# Lecture notes: a minibinder against an SH3 domain-containing protein

The target is an SH3 domain-containing protein from Pectobacterium, possibly shown as a single domain.

Target sequence: MSKIFYFLFFVFSLFSEEVFAACGEINSSAEVEQDLFKTSDSGYIVIERTYLYSAPNENCKLKNTFLIGGDKIDVYAKYAGFFSMMYLKKNGEPVMGWVHSSSVRPIGVGIGPDK

Starting design, a minibinder of 89 residues: MTINVDVDTNKYKSIDFVMRPAPDKLGKPVFKAFILIFYEGEEYPTAFIANQKSKEPVVHEYYLPKGKRVKQIKINSDDMELVSLTFVQ

Every structure and every binding outcome described here was computed; nothing was measured in a laboratory.

1. The starting design served as the first baseline. The binder was altered by A47M, Q52N and K53R, and its predicted grip on the target was thereby greatly loosened. A47, on strand 4, had packed against target L88, and nearby Q52 had only grazed target L36. K53, in the loop that follows, had used its side chain to hydrogen-bond to the backbone of target V32 and Q34. The model found no dependable placement for the new design. Methionine may have been too bulky at position 47, but the three substitutions were not separated. The starting design remained the baseline.

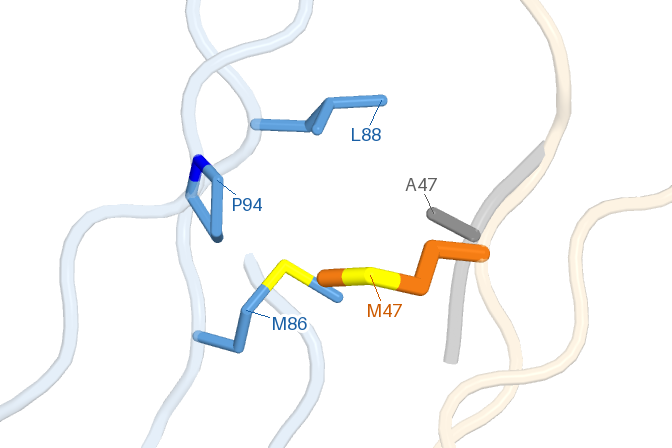
Close-up of A47M laid onto the earlier design's pose, with the old side chain in gray, the new one in orange and target residues M86, L88 and P94 in blue. The close-ups each come from a single predicted structure, whose polar contacts are dashed; the text goes by what most predictions agree on, which may be fewer bonds.

2. What Y44A, E61A and Y63F did to predicted binding was weaken it severely. In the baseline, the loop residue Y44 packed on target K90, the backbone of E61 on strand 5 hydrogen-bonded to target T39, and Y63 on the same strand packed on target S40. None of these contacts could be read with confidence afterward. Y44A removed a whole aromatic ring and Y63F only a hydroxyl, so the lost ring may have mattered more. The baseline did not change.

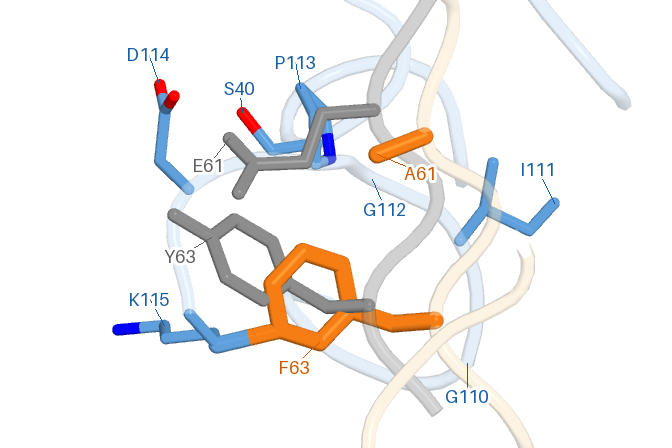
Close-up of Y63F and E61A, with target residues S40, G110, I111, G112, P113, D114 and K115.

3. In the model, Y44I and F48W rendered the binder far less sticky toward the target. Y44 had packed on target K90, and F48, on strand 4, on target T39 and D74. The new design had no trustworthy docked arrangement. Isoleucine is greasy but not aromatic, and tryptophan is larger than phenylalanine; either change could have disturbed the fit. The starting design stayed the baseline.

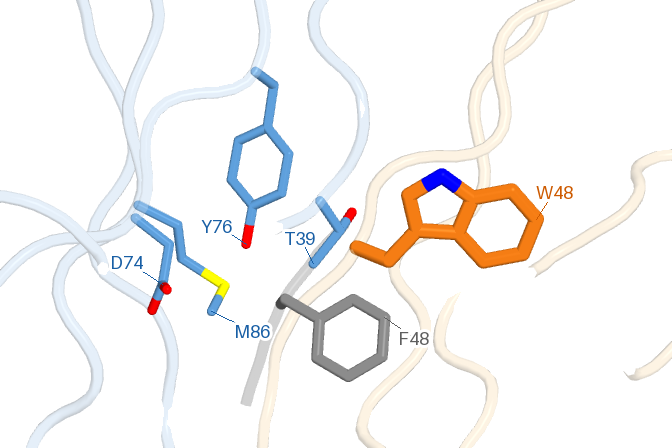
Close-up of F48W, with target residues T39, D74, Y76 and M86.

4. With F34V, I49V and E61S in place, predicted binding to the target was stronger than for the baseline. F34, on strand 3, had packed on target M86, L88 and P94, while V34 made only light contact with M86 and M96. V49 kept the backbone hydrogen bond to target D74 and the packing on Y76 and M86, but not that on M96. S61 lost the backbone bond to target T39 and merely brushed T39 and S40. The contacts thinned, so they do not explain the gain. All three substitutions were carried forward in the new baseline.

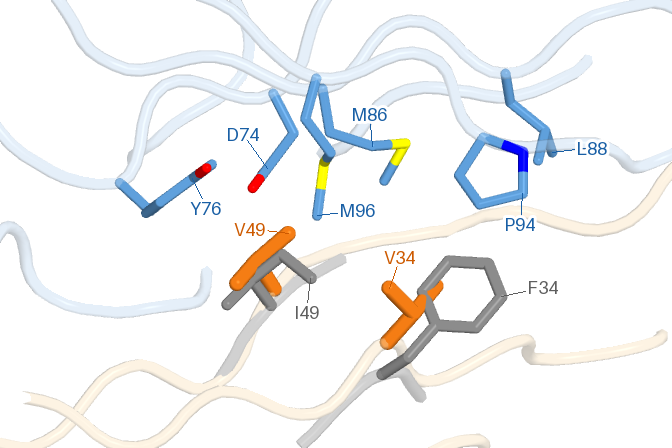
Close-up of I49V and F34V, with target residues D74, Y76, M86, L88, P94 and M96.

5. The Y44D and V49I mutant was predicted to bind the target much less avidly than the baseline. V49I restored the starting residue at a position that contacted target D74, Y76 and M86. Y44D replaced the ring packed on target K90 with a small acid. An acid might be expected to suit a lysine, so charge alone does not account for the loss; the missing ring may. No reliable pose emerged, and the baseline from design 4 stood.

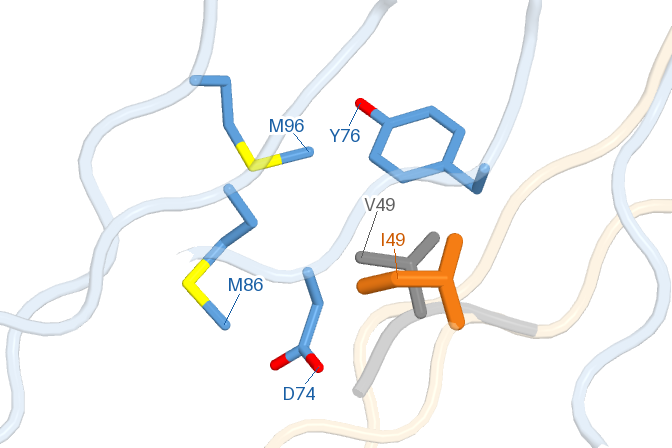
Close-up of V49I, with target residues D74, Y76, M86 and M96.

6. Here is what T46L and K53D did to this binder: they sharply lowered its predicted affinity. T46, on strand 4, had no lasting contact with the target. K53 had hydrogen-bonded through its side chain to the backbone of target V32 and Q34 and packed on Q34 and L36. Aspartate is shorter and carries the opposite charge, so it was probably a poor replacement. The model could not place the design with confidence, and the baseline was kept.

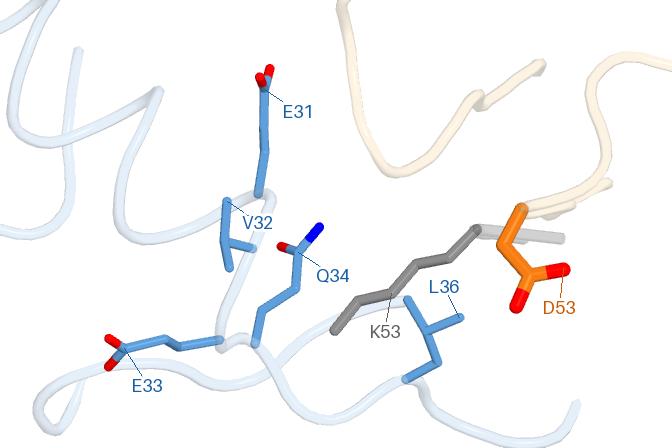
Close-up of K53D, with target residues E31, V32, E33, Q34 and L36.

7. The binder was altered by A47L, Y62F and Y63R, and its predicted hold on the target was greatly loosened. A47 had packed on target L88 and Y63 on target S40, while Y62, on strand 5, had no steady contact. Leucine at 47 may have needed more room than alanine left, and Y63R exchanged an aromatic ring for a charged chain. Which substitution did the damage cannot be told. The baseline was unchanged.

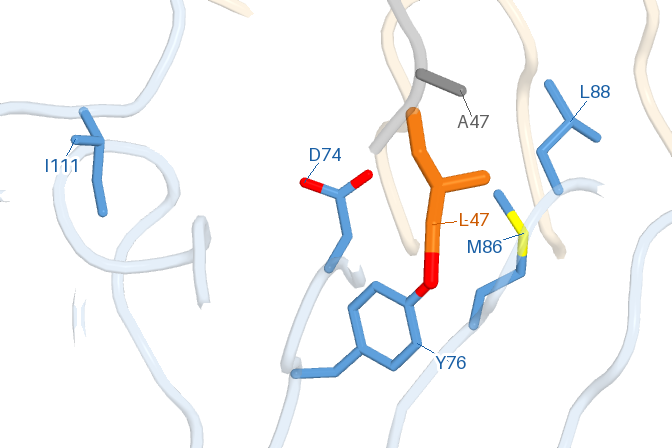
Close-up of A47L, with target residues D74, Y76, M86, L88 and I111.

8. What Y44N and Q52N did to predicted binding was weaken it heavily. Y44 had packed on target K90, whereas Q52 had little more than a passing touch with target L36. Asparagine is polar but small and has no ring to cover the lysine, which may explain the loss at position 44. With no dependable pose, the new contacts are unknown. The baseline stayed put.

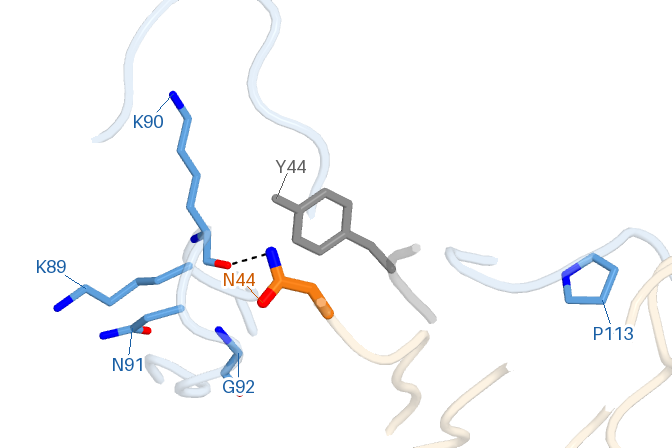
Close-up of Y44N, with target residues K89, K90, N91, G92 and P113.

9. In the model, K32R and K53I rendered the binder far less sticky toward the target. K32, on strand 3, had formed a salt bridge with target E31 and packed on target Y76; arginine kept the positive charge. K53I was the more drastic change, since isoleucine's side chain cannot form the hydrogen bonds that lysine made to the backbone of target V32 and Q34. That may be the reason, though the pair was tried only together. The baseline held.

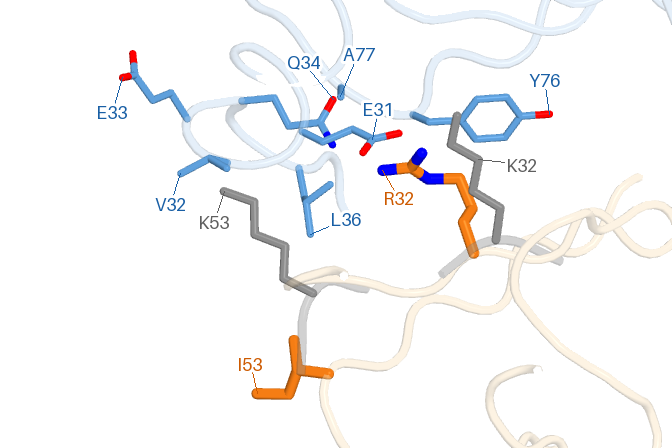
Close-up of K32R and K53I, with target residues E31, V32, E33, Q34, L36, Y76 and A77.

10. With V34L and E40V in place, predicted binding to the target was about the same as for the baseline. V34 had just brushed target M86 and M96; L34 packed on M86 and P94. Position 40, in a loop, had no steady target contact before or after. P45 of the binder also came to pack on target L88. The added greasy contact brought no predicted benefit, and the contacts do not say why. Neither substitution was carried forward.

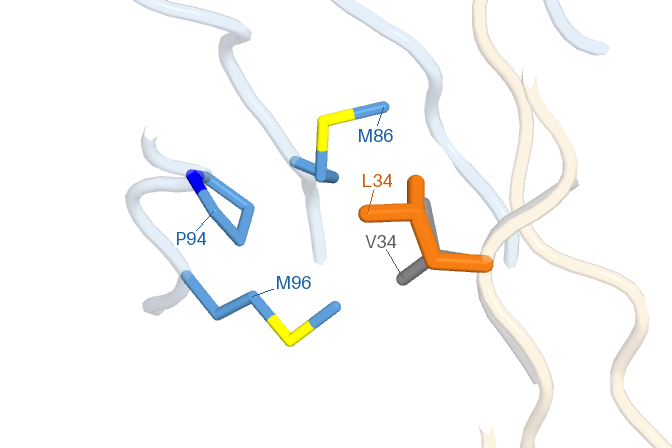
Close-up of V34L, with target residues M86, P94 and M96.

11. The F48K, N51F and Y63F mutant was predicted to bind the target far less avidly than the baseline. In that baseline F48 packed on target T39, N51 of strand 4 on target Y76, and Y63 on target S40. F48K put a charge where an aromatic ring had been, a likely source of trouble, but N51F also added considerable bulk. The docked position became uncertain, and the baseline remained.

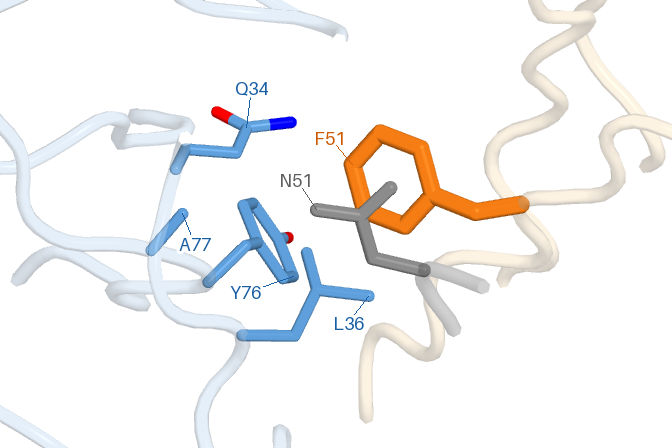
Close-up of N51F, with target residues Q34, L36, Y76 and A77.

12. Here is what A47K, V49Y and K53M did to this binder: they cut its predicted affinity steeply. A47 had packed on target L88, V49 on target Y76 and M86, and K53 had held the backbone of target V32 and Q34. Lysine and tyrosine are both much larger than the residues they replaced, so crowding along strand 4 is a reasonable suspicion. No clear pose was available to test it. The baseline was retained.

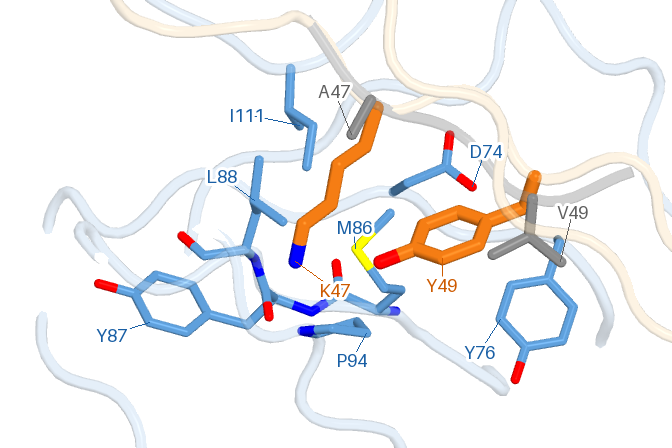
Close-up of V49Y and A47K laid onto the earlier design's pose, with target residues D74, Y76, M86, Y87, L88, P94 and I111.

13. The binder was altered by Y44V and A47K, and its predicted grip on the target was thereby greatly loosened. Y44 had packed on target K90 and A47 on target L88. A47K placed a long, charged chain beside a greasy leucine, which may have been costly, while Y44V gave up the ring. The model offered no firm placement, and the baseline did not move.

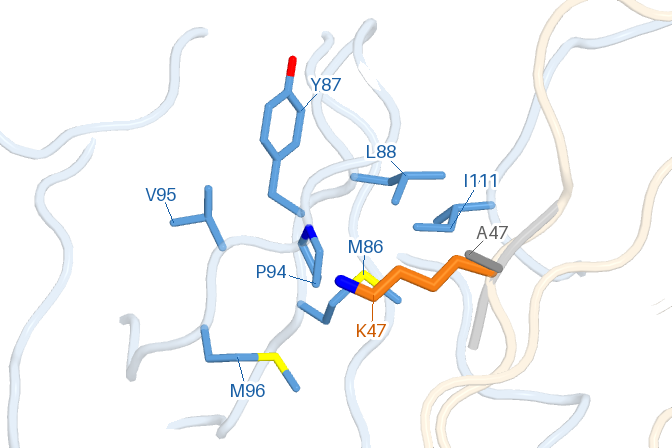
Close-up of A47K laid onto the earlier design's pose, with target residues M86, Y87, L88, P94, V95, M96 and I111.

14. What L36H and A47I did to predicted binding was weaken it drastically. Binder L36, on strand 3, and A47, on strand 4, had both packed on target L88. Histidine is more polar than leucine and so probably a poorer partner for that residue, while isoleucine is greasy but bulkier than alanine. Their effects cannot be separated. The baseline was kept.

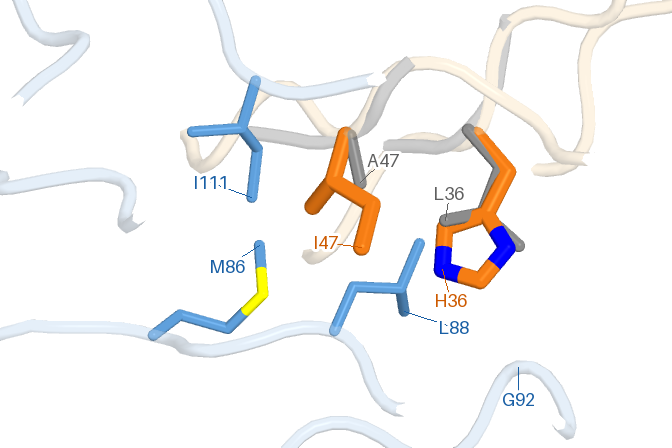
Close-up of A47I and L36H laid onto the earlier design's pose, with target residues M86, L88, G92 and I111.

15. In the model, F48L and Y62H rendered the binder much less sticky toward the target. F48 had packed on target T39; Y62 had no steady contact. Leucine is still hydrophobic, so greasiness alone may not be enough at position 48, where the baseline had an aromatic ring. The pose was not reliable enough to show more. The same baseline went forward.

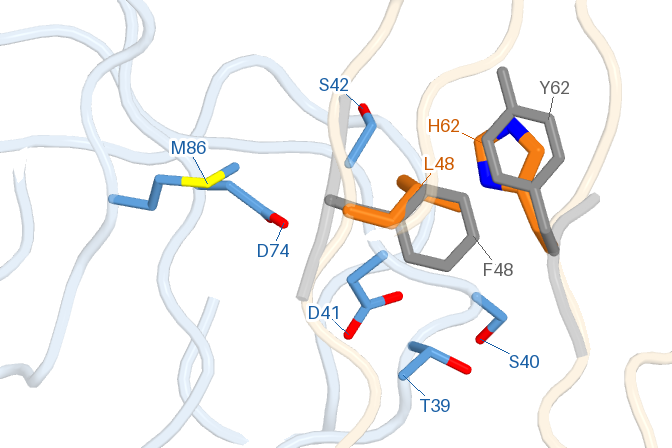
Close-up of F48L and Y62H, with target residues T39, S40, D41, S42, D74 and M86.

16. With Y44L, F48W and S61D in place, predicted binding to the target was weaker than for the baseline, though a pose could still be read. L44 went on packing against target K90. W48 gave up its packing on target T39 for faint touches on D74, M86 and I111, and D61 lost its light contact with T39 and S40. P45 gained packing on target L88, while K53 lost its packing on Q34. The poorer fit of the larger tryptophan may have contributed. The baseline stood.

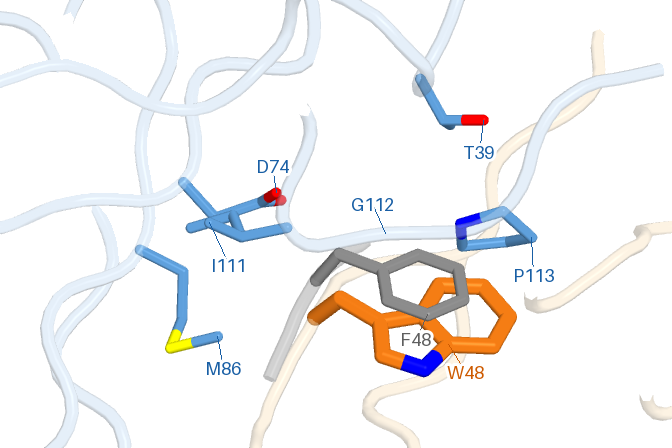
Close-up of F48W, with target residues T39, D74, M86, I111, G112 and P113.

17. The V30I and F48R mutant was predicted to bind the target far less avidly than the baseline. V30, in a loop, had packed on target E31, and F48 on target T39. V30I was a modest change in size; F48R replaced an aromatic ring with a long, charged chain, and is the likelier culprit. Without a settled pose this stays an inference. The baseline was unchanged.

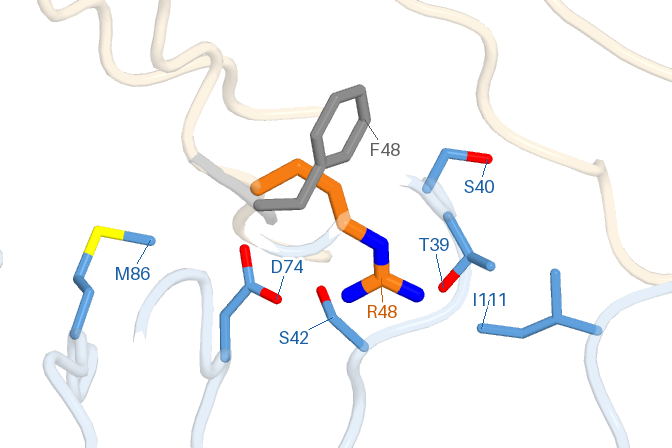
Close-up of F48R, with target residues T39, S40, S42, D74, M86 and I111.

18. Here is what V30S and V49K did to this binder: they lowered its predicted affinity severely. V30 had packed on target E31. V49 had hydrogen-bonded through its backbone to target D74 and packed on target Y76 and M86. Lysine brought a charge to a spot where valine had met greasy side chains, a plausible reason for the loss. No confident arrangement was recovered, and the baseline carried on.

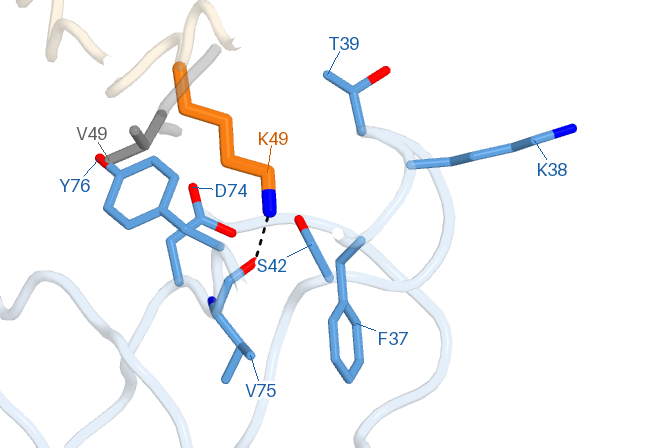
Close-up of V49K, with target residues F37, K38, T39, S42, D74, V75 and Y76.

19. The binder was altered by Y44R and N51P, and its predicted grip on the target was thereby tightened. Y44 had packed on target K90; the side chain of R44 instead hydrogen-bonded to the backbone of target L88, K89 and K90. P51 kept the packing on target Y76 and added target L36, and P45 gained packing on target L88. The new hydrogen bonds probably helped, despite the neighboring target lysines, but N51P may share the credit. Both substitutions were carried forward.

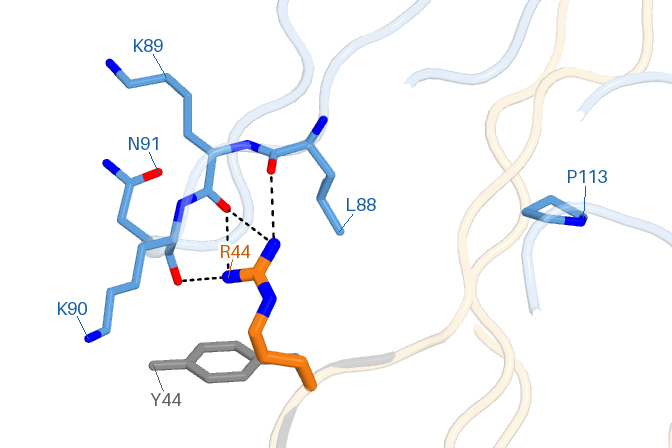
Close-up of Y44R, with target residues L88, K89, K90, N91 and P113.

The best design overall was this last one, which combined F34V, I49V, E61S, Y44R and N51P. It was predicted to bind far more strongly than the starting design.

Final design: MTINVDVDTNKYKSIDFVMRPAPDKLGKPVFKAVILIFYEGEERPTAFVAPQKSKEPVVHSYYLPKGKRVKQIKINSDDMELVSLTFVQ

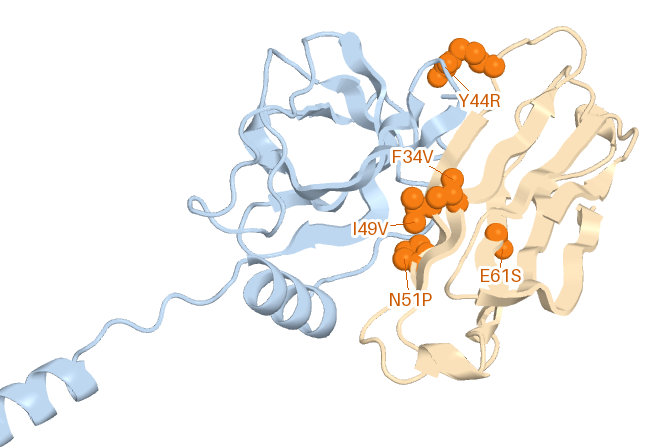
The whole final complex, with the target in pale blue, the binder in pale orange and the side chains that differ from the start as orange spheres.

**What this target wants from a binder**

These lessons describe what the predictions favor, and because every design changed at least two residues, none is proven for a single position.

Near target L88 to K90, the predictions favor a long side chain at position 44 that can hydrogen-bond to the target's backbone. Arginine appeared in the best design; alanine, isoleucine, valine, aspartate and asparagine all appeared in much weaker ones, and leucine in a weaker one.

Along strand 4, small is safest at 47: alanine packs on target L88, and every design with methionine, leucine, isoleucine or lysine there fell far behind. Position 48 favors phenylalanine against target T39, since designs with tryptophan, leucine, lysine or arginine all did worse. Position 49 favors a compact, greasy residue facing target Y76 and M86; valine served well, and tyrosine and lysine came with large losses. Proline at 51 suits target L36 and Y76, at least alongside R44.

At the other end, K53 is best left alone. Its side chain holds the backbone of target V32 and Q34, and designs with arginine, aspartate, isoleucine or methionine there all fared much worse. K32 bridges target E31, and binder L36 packs on target L88; the single change tried at each came in a much weaker design.

Position 34 looks tolerant, with valine and leucine about equal. Above all, avoid bulk or charge at 47, charge at 48 or 49, and the assumption that more contacts mean stronger predicted binding.